# A nanobody against Helicobacter DNA polymerase III subunit epsilon

The starting design is a nanobody modelled against the epsilon subunit of Helicobacter DNA polymerase III. Every structure and change in binding described here is predicted, not measured.

Target: MAQAHHHIFKRLYENPISKEEFFGFLETLKNTESQESPQTQIELLKAKGFPLYEDNDCFGLQTKNTSLHKQKFCFVDIETTGTRPKEAQIIEIGAILYQDGKILDRFDELIFAPFVPEIITQITQITTDMLTNARQAHQVLREFKEFLGDSVFVAHNVGFDYSFVSYAMESEHLGELLNPKLCTIDLARRTILSKRYSLQYLNEFLGINTSIAHRAYADALTALEIFKISTLCLPHYITTTQDLIDFSKHSESKIKLR

Starting nanobody: QVQLQESGGGLVQAGGSLRLSCAASGTTFSTNPNGWYRQAPGKEREFVATILWNGGIRYADSVKGRFTISRDNAKNTVYLQMNSLKPEDTAVYYCAVIESERGSTKYYYVYWGQGTQVTVSS

This is the structural model for those sequences.
Amino acid sequence: MAQAHHHIFKRLYENPISKEEFFGFLETLKNTESQESPQTQIELLKAKGFPLYEDNDCFGLQTKNTSLHKQKFCFVDIETTGTRPKEAQIIEIGAILYQDGKILDRFDELIFAPFVPEIITQITQITTDMLTNARQAHQVLREFKEFLGDSVFVAHNVGFDYSFVSYAMESEHLGELLNPKLCTIDLARRTILSKRYSLQYLNEFLGINTSIAHRAYADALTALEIFKISTLCLPHYITTTQDLIDFSKHSESKIKLR
Amino acid sequence: QVQLQESGGGLVQAGGSLRLSCAASGTTFSTNPNGWYRQAPGKEREFVATILWNGGIRYADSVKGRFTISRDNAKNTVYLQMNSLKPEDTAVYYCAVIESERGSTKYYYVYWGQGTQVTVSS
Repeated sequence: MAQAHHHIFKRLYENPISKEEFFGFLETLKNTESQESPQTQIELLKAKGFPLYEDNDCFGLQTKNTSLHKQKFCFVDIETTGTRPKEAQIIEIGAILYQDGKILDRFDELIFAPFVPEIITQITQITTDMLTNARQAHQVLREFKEFLGDSVFVAHNVGFDYSFVSYAMESEHLGELLNPKLCTIDLARRTILSKRYSLQYLNEFLGINTSIAHRAYADALTALEIFKISTLCLPHYITTTQDLIDFSKHSESKIKLR
Repeated sequence: QVQLQESGGGLVQAGGSLRLSCAASGTTFSTNPNGWYRQAPGKEREFVATILWNGGIRYADSVKGRFTISRDNAKNTVYLQMNSLKPEDTAVYYCAVIESERGSTKYYYVYWGQGTQVTVSS
């Protein structure tokens, strides 16, 4: 199952292909990487946020066909009860939908938990009492899935937030995430000359001055502001969403995070 | 480089009082969550009291009304005033400070002091 979308991405990354050829390709994956018909595979890809482009003649990769100014970016930060998705849960999601220089929408929700370890309360100021009255995970995650749509998932150290949210979604029977992703650390390493690339350091170094509240929405906003600065420093040949994602992946960075 | 030095423990009769102190170097209590935990023999370490980075104060239910946490920012020191002590308060008391990367529960580290023994005789 997970391998099928990887092969589909690689094939569409090369070039758009005719609908007949694409359906034939999906048939080969049905026998080796997927149990679903081509039509069902396409439905699942779309529902999971896979960047599938379709017109009358062909299928292709949406991120290769979308200019940066037209692309929706979703800046996400989460708070959790621990660092491992199998052993912990999400307790807060903060997100900002951004397109063409404008914030389109905001997401800021707590998630029910029966208790919060005191260490986590000390870090976040999120208490058990705040969470016992919060909305259930399935409902919040379903709403976040709708908020996210097919946008690019952007976070500061995106691997953490993306894998955690994808695992939580799957646990709630909402399907895994297949959205394109972009790491603001990786992008900043290619666009901003700095000694360190942690969120706190860049916030201070660049004079962004968002609140240091250790809360998800404030940190999502800081990541957006770092992204804005990064995009002012792009080479002229970076014009599509996929160009930007590929550009960010060539960064060398020391991971300050665990 | 972070060092926490507890003091003020000892032996006291039930109903008595003690004041614990914890001085820090290599970190700052006014900007990092900090507080007190305790561990009795054969039991897991448990939360006692904390001062959050925004100045909010929290206590374990077992000590509310009897213990008071406070902080002196100029001395970079946190205190635990323990009144009306009971034999069940007997434990090693640990000072702790939490340093975290801005942006969350993704990245944090807890620094512990060496502990100070509090023994409450009946």

Residues are numbered sequentially along each chain, without an antibody numbering scheme.

The binder's CDR1, CDR2 and nearby framework lie against the target helix carrying E118, I119, Q122 and I123, and against Q125 just beyond it. CDR3 touches this helix too, then reaches toward the target's acidic D77, E79, D161 and D219. Each variant is made from the baseline, the best design so far, and compared with it.

## I98L+G103W

With I98L+G103W present, the binder's predicted hold loosens greatly. In baseline CDR3, I98 rests on target I119, Q122 and I123, while G103 grazes E79. The variant has no reliable pose. Tryptophan may crowd the loop, or leucine may fit the helix poorly; the pair cannot tell us which.

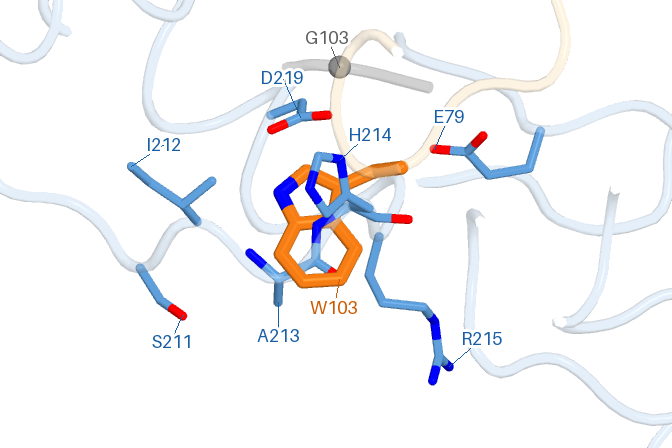
G103W overlaid on the earlier pose near target E79, R215 and D219, with the old side chain gray, the new one orange and target residues blue. Dashes in these pictures mark polar contacts in a single prediction; a bond that most other predictions lack is treated as absent in the text.

## L52Y+Y109T

The L52Y+Y109T variant's modelled interaction loses strength. In CDR2, Y52 touches target Q122 and Q125 just as leucine did, and T109 in CDR3 gives up only a glancing contact with R258. However, binder N54 stops packing against Q125, and E101 loses its hydrogen bond to the target's L199 backbone. The larger ring may disturb its neighbors.

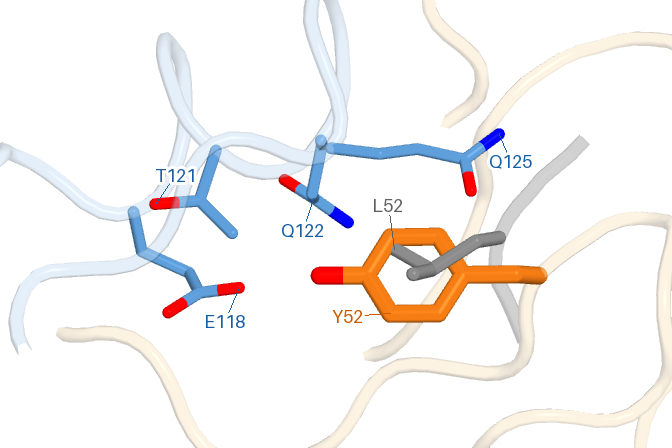
L52Y beside target T121, Q122 and Q125.

## Y108F

The predicted effect of Y108F on binding is an improvement. This CDR3 ring still lies on target I119 and I123, and shedding its hydroxyl plausibly suits that nonpolar surface. Binder Y37 gains contact with target I119, and W53 with I212, although E101 loses its bond to the L199 backbone. Y108F joins the baseline.

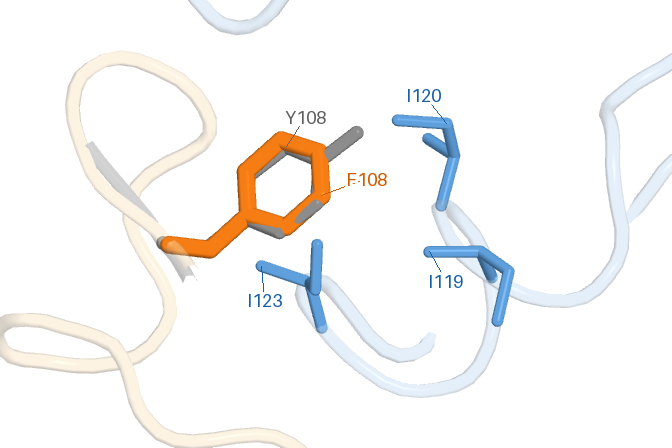
Y108F beside target I119, I120 and I123.

## R58K+R102K

R58K+R102K is predicted to leave the binder far less potent. In the baseline, R58 of CDR2 forms a salt bridge with target E118, while R102 of CDR3 pairs with D219 and hydrogen-bonds to T210. The variant finds no convincing pose. Lysine keeps the charge, so arginine's reach and forked hydrogen-bonding tip may matter at one or both sites.

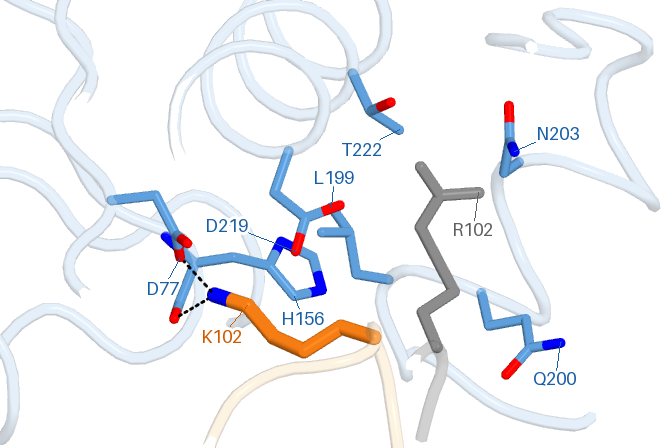
R102K among target L199, Q200 and D219.

## P33K+K106S

The next change is P33K+K106S, and the computed outcome is a steep decline. Baseline P33 in CDR1 touches target Q122, and K106 in CDR3 forms salt bridges with D77 and D161. No dependable pose remains. Serine cannot balance those acids, a likely cost, though replacing the rigid proline may also contribute.

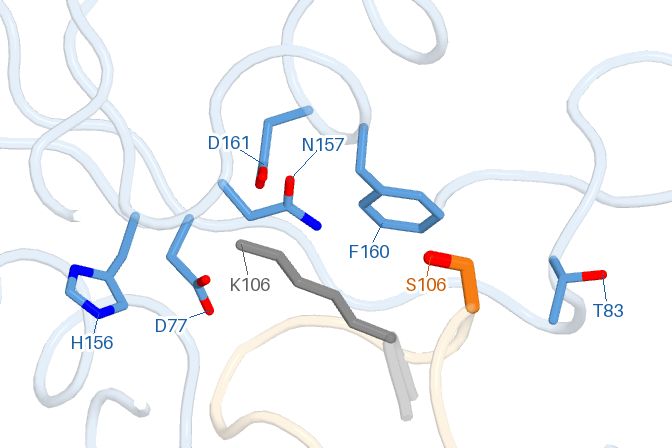
K106S near target D77, H156, F160 and D161.

## L52H+I98R

For L52H+I98R, predicted target engagement is sharply reduced, and the binder cannot be placed with confidence. Both original side chains are nonpolar: L52 sits against target Q122 and Q125, and I98 against I119, Q122 and I123. A charge beside those isoleucines is probably costly, but the histidine could share the blame.

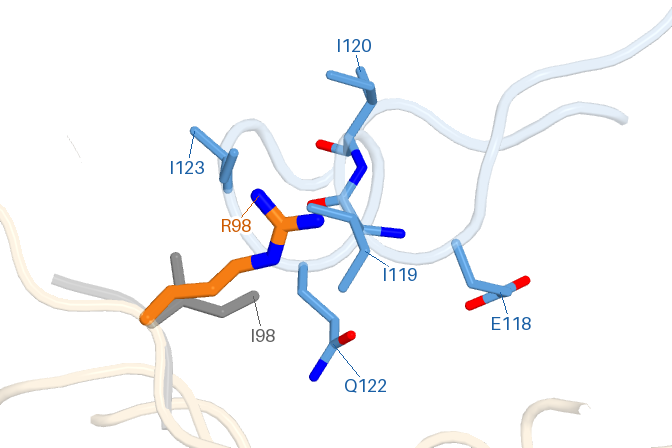
I98R overlaid on the earlier pose beside target I119, Q122 and I123.

## S104L

Once S104L is present, the binder's modelled hold becomes much looser. This CDR3 serine only brushes target E79 and I123, yet replacing it alone leaves no reliable pose. The contacts do not explain this; perhaps a small polar residue helps the loop keep its shape.

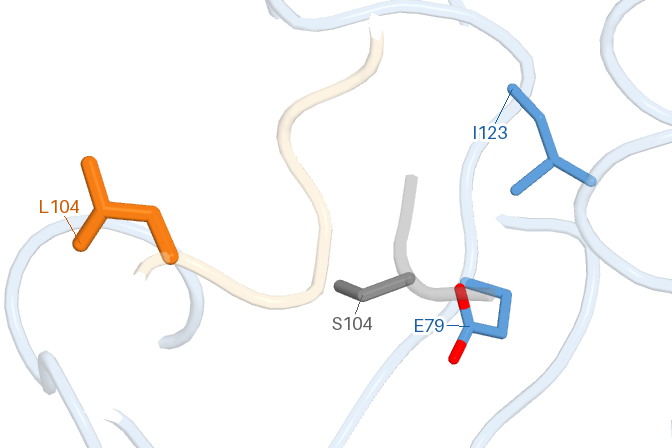
S104L overlaid on the earlier pose near target E79 and I123.

## W53N+R102K

The interaction made by W53N+R102K is predicted to weaken. Binder W53 covers target Q125 and I212 and hydrogen-bonds to the I123 backbone, whereas the shorter N53 makes no lasting contact. K102 stays against target Q200 but loses arginine's links to T210 and D219. A pose survives, so R102K by itself probably does not account for the earlier result with R58K.

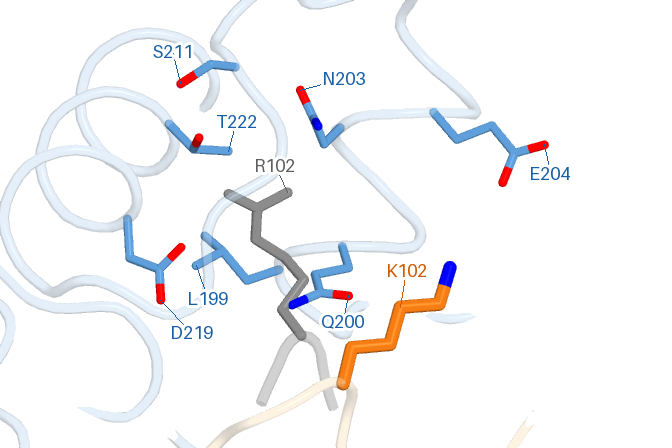
R102K near target Q200, S211 and D219.

## L52I+W53R

The computed effect of L52I+W53R on binding is an improvement. I52 adds target T121 to its contacts with Q122 and Q125. R53 gives up the tryptophan's contacts with I123 and I212, but stays against Q125 and bonds backbone to backbone with Q122.

Nearby, the binder's N34 backbone gains a hydrogen bond to Q122, T50 switches its bond from Q122 to E118, and Y37 now touches E118. CDR2 seems to settle more snugly on the helix, though neither mutation can be credited alone. Both join Y108F in the baseline.

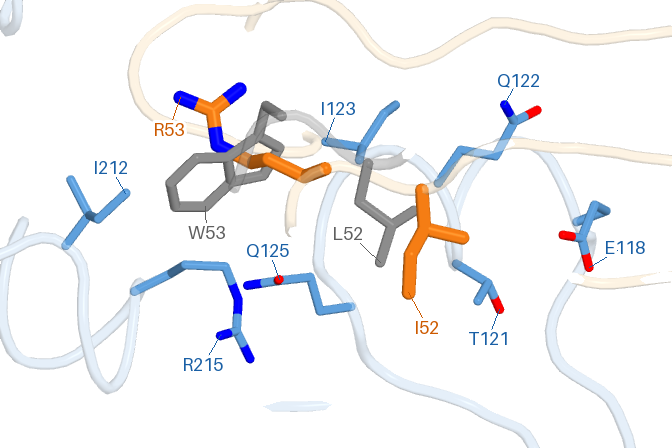
L52I+W53R beside target T121, Q122 and Q125.

## P33M+Y107N

P33M+Y107N is expected to make the binder much less potent. M33 adds target I123 to proline's contact with Q122, but N107 in CDR3 loses the tyrosine's packing against N157. Binder N34 drops its bond to Q122, and Y37 loses contact with E118 and I119. These losses appear to outweigh the gains, which include E101 bonding to the L199 backbone.

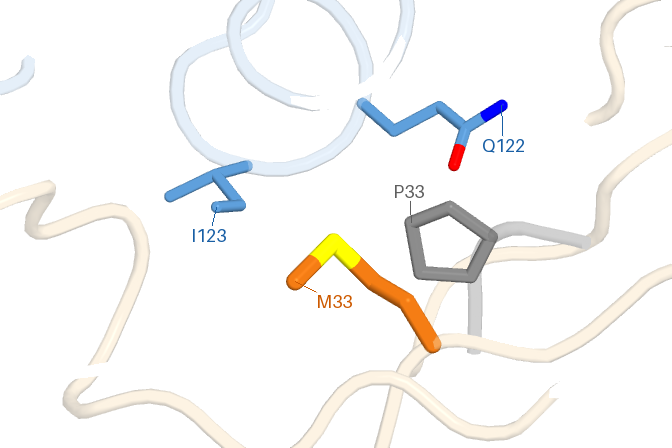
P33M beside target Q122 and I123.

## S104K+T105H

With the change S104K+T105H, predicted binding declines. Baseline T105 in CDR3 hydrogen-bonds to target E79 and the T80 backbone, and packs against T80 and I120. H105 instead rests on L199, while K104 merely skims N157. Binder R102 also loses its bond to T210, suggesting that the larger residues fit only by shifting the loop.

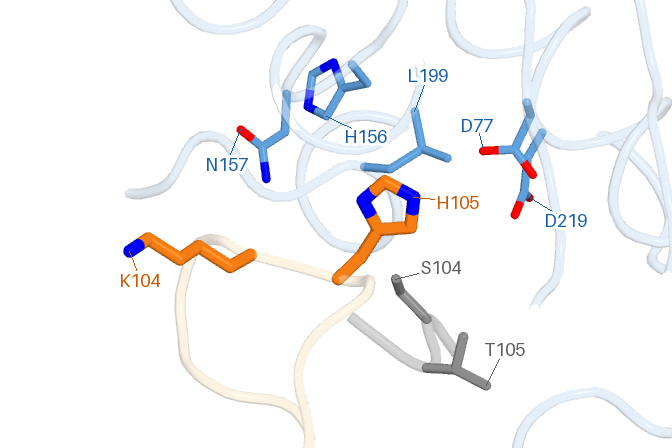
S104K+T105H near target D77, N157 and L199, with the old binder overlaid on the new pose.

## R53Q+Y107W

With R53Q+Y107W, predicted engagement is comparable to the baseline's. Q53 keeps the backbone bond to target Q122 and the packing against Q125, so a positive charge seems unnecessary here. W107 lies on target N157 as tyrosine did. With no clear gain, neither mutation is kept.

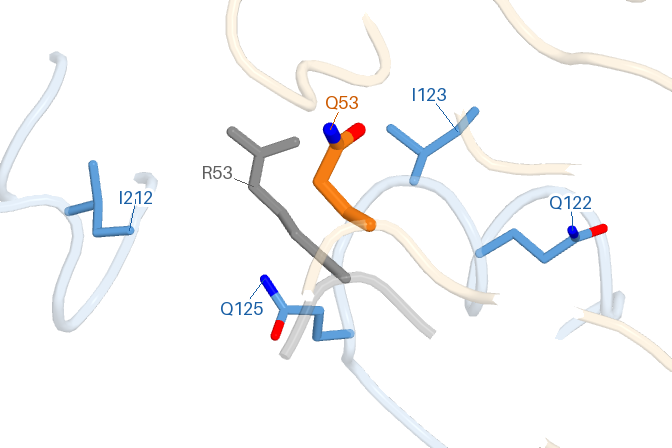
R53Q near target Q122, Q125 and I212.

## T105H+F108M

Given T105H+F108M, the binder's hold is expected to loosen. H105 only grazes target I78 and E79, again losing threonine's hydrogen bonds. M108 keeps target I119 but not I120 or I123, both of which the baseline ring now covers. Either loss could account for the decline.

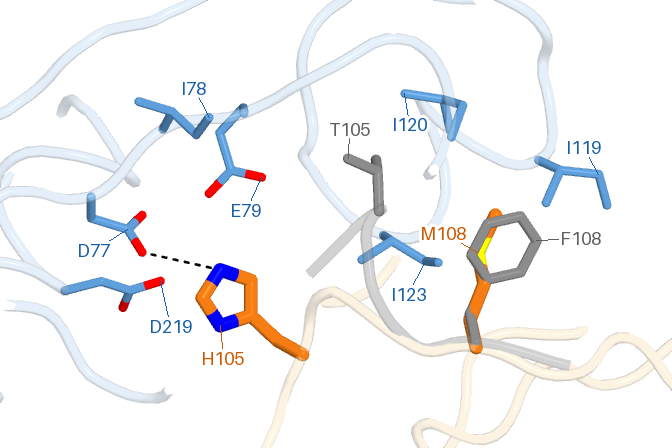
T105H+F108M near target E79, I119 and I123, with the old binder overlaid on the new pose.

## R53T+N54I

The R53T+N54I variant makes a weaker modelled interaction. T53 has no consistent target contact, and I54, lacking asparagine's amide, loses the hydrogen bonds to target Q125. The binder's I51 backbone also lets go of Q122. Like asparagine earlier, threonine may be too short at position 53 to lie along Q125.

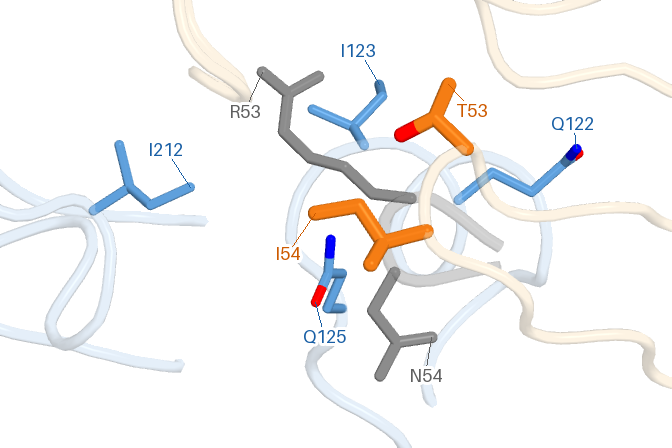
R53T+N54I near target Q122, I123 and Q125.

## What this target wants

The best design carries L52I+W53R+Y108F. Its predicted binding is far better than the starting design's, although confidence in the modelled interface is only moderate.

Best design: QVQLQESGGGLVQAGGSLRLSCAASGTTFSTNPNGWYRQAPGKEREFVATIIRNGGIRYADSVKGRFTISRDNAKNTVYLQMNSLKPEDTAVYYCAVIESERGSTKYFYVYWGQGTQVTVSS

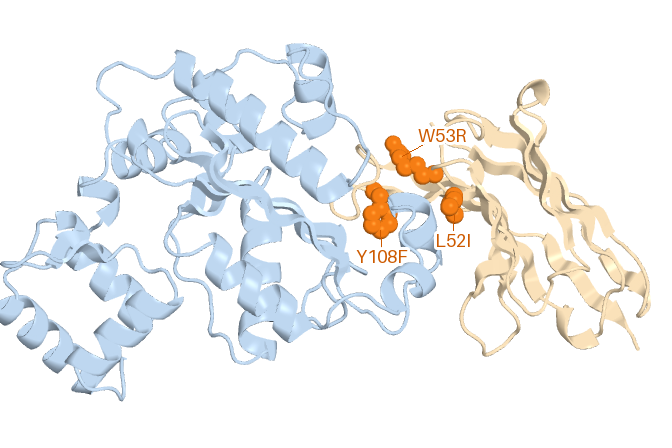
The whole final complex, with the target pale blue, the binder pale orange and side chains that differ from the start as orange spheres.

Along the target helix, the predictions favor nonpolar packing: binder I98 and F108 over target I119 and I123, and I52 against T121 and Q122. Binder position 53 appears to suit a longer side chain, such as arginine or glutamine, with N54 hydrogen-bonding to target Q125. The binder's N34 and I51 backbones and framework Y37 bond to Q122.

At the target's acidic residues, they favor keeping binder R58 for E118, R102 for D219, K106 for D77 and D161, and the small hydroxyl-bearing T105 for E79. An aromatic residue at binder position 107 suits target N157.

They disfavor bulk at binder positions 103 to 105, rings at 52, short residues at 53, lysine in place of R58 or R102, and replacing P33 or I98. Only Y108F and S104L are tested alone, so the remaining preferences are inferences from paired mutations.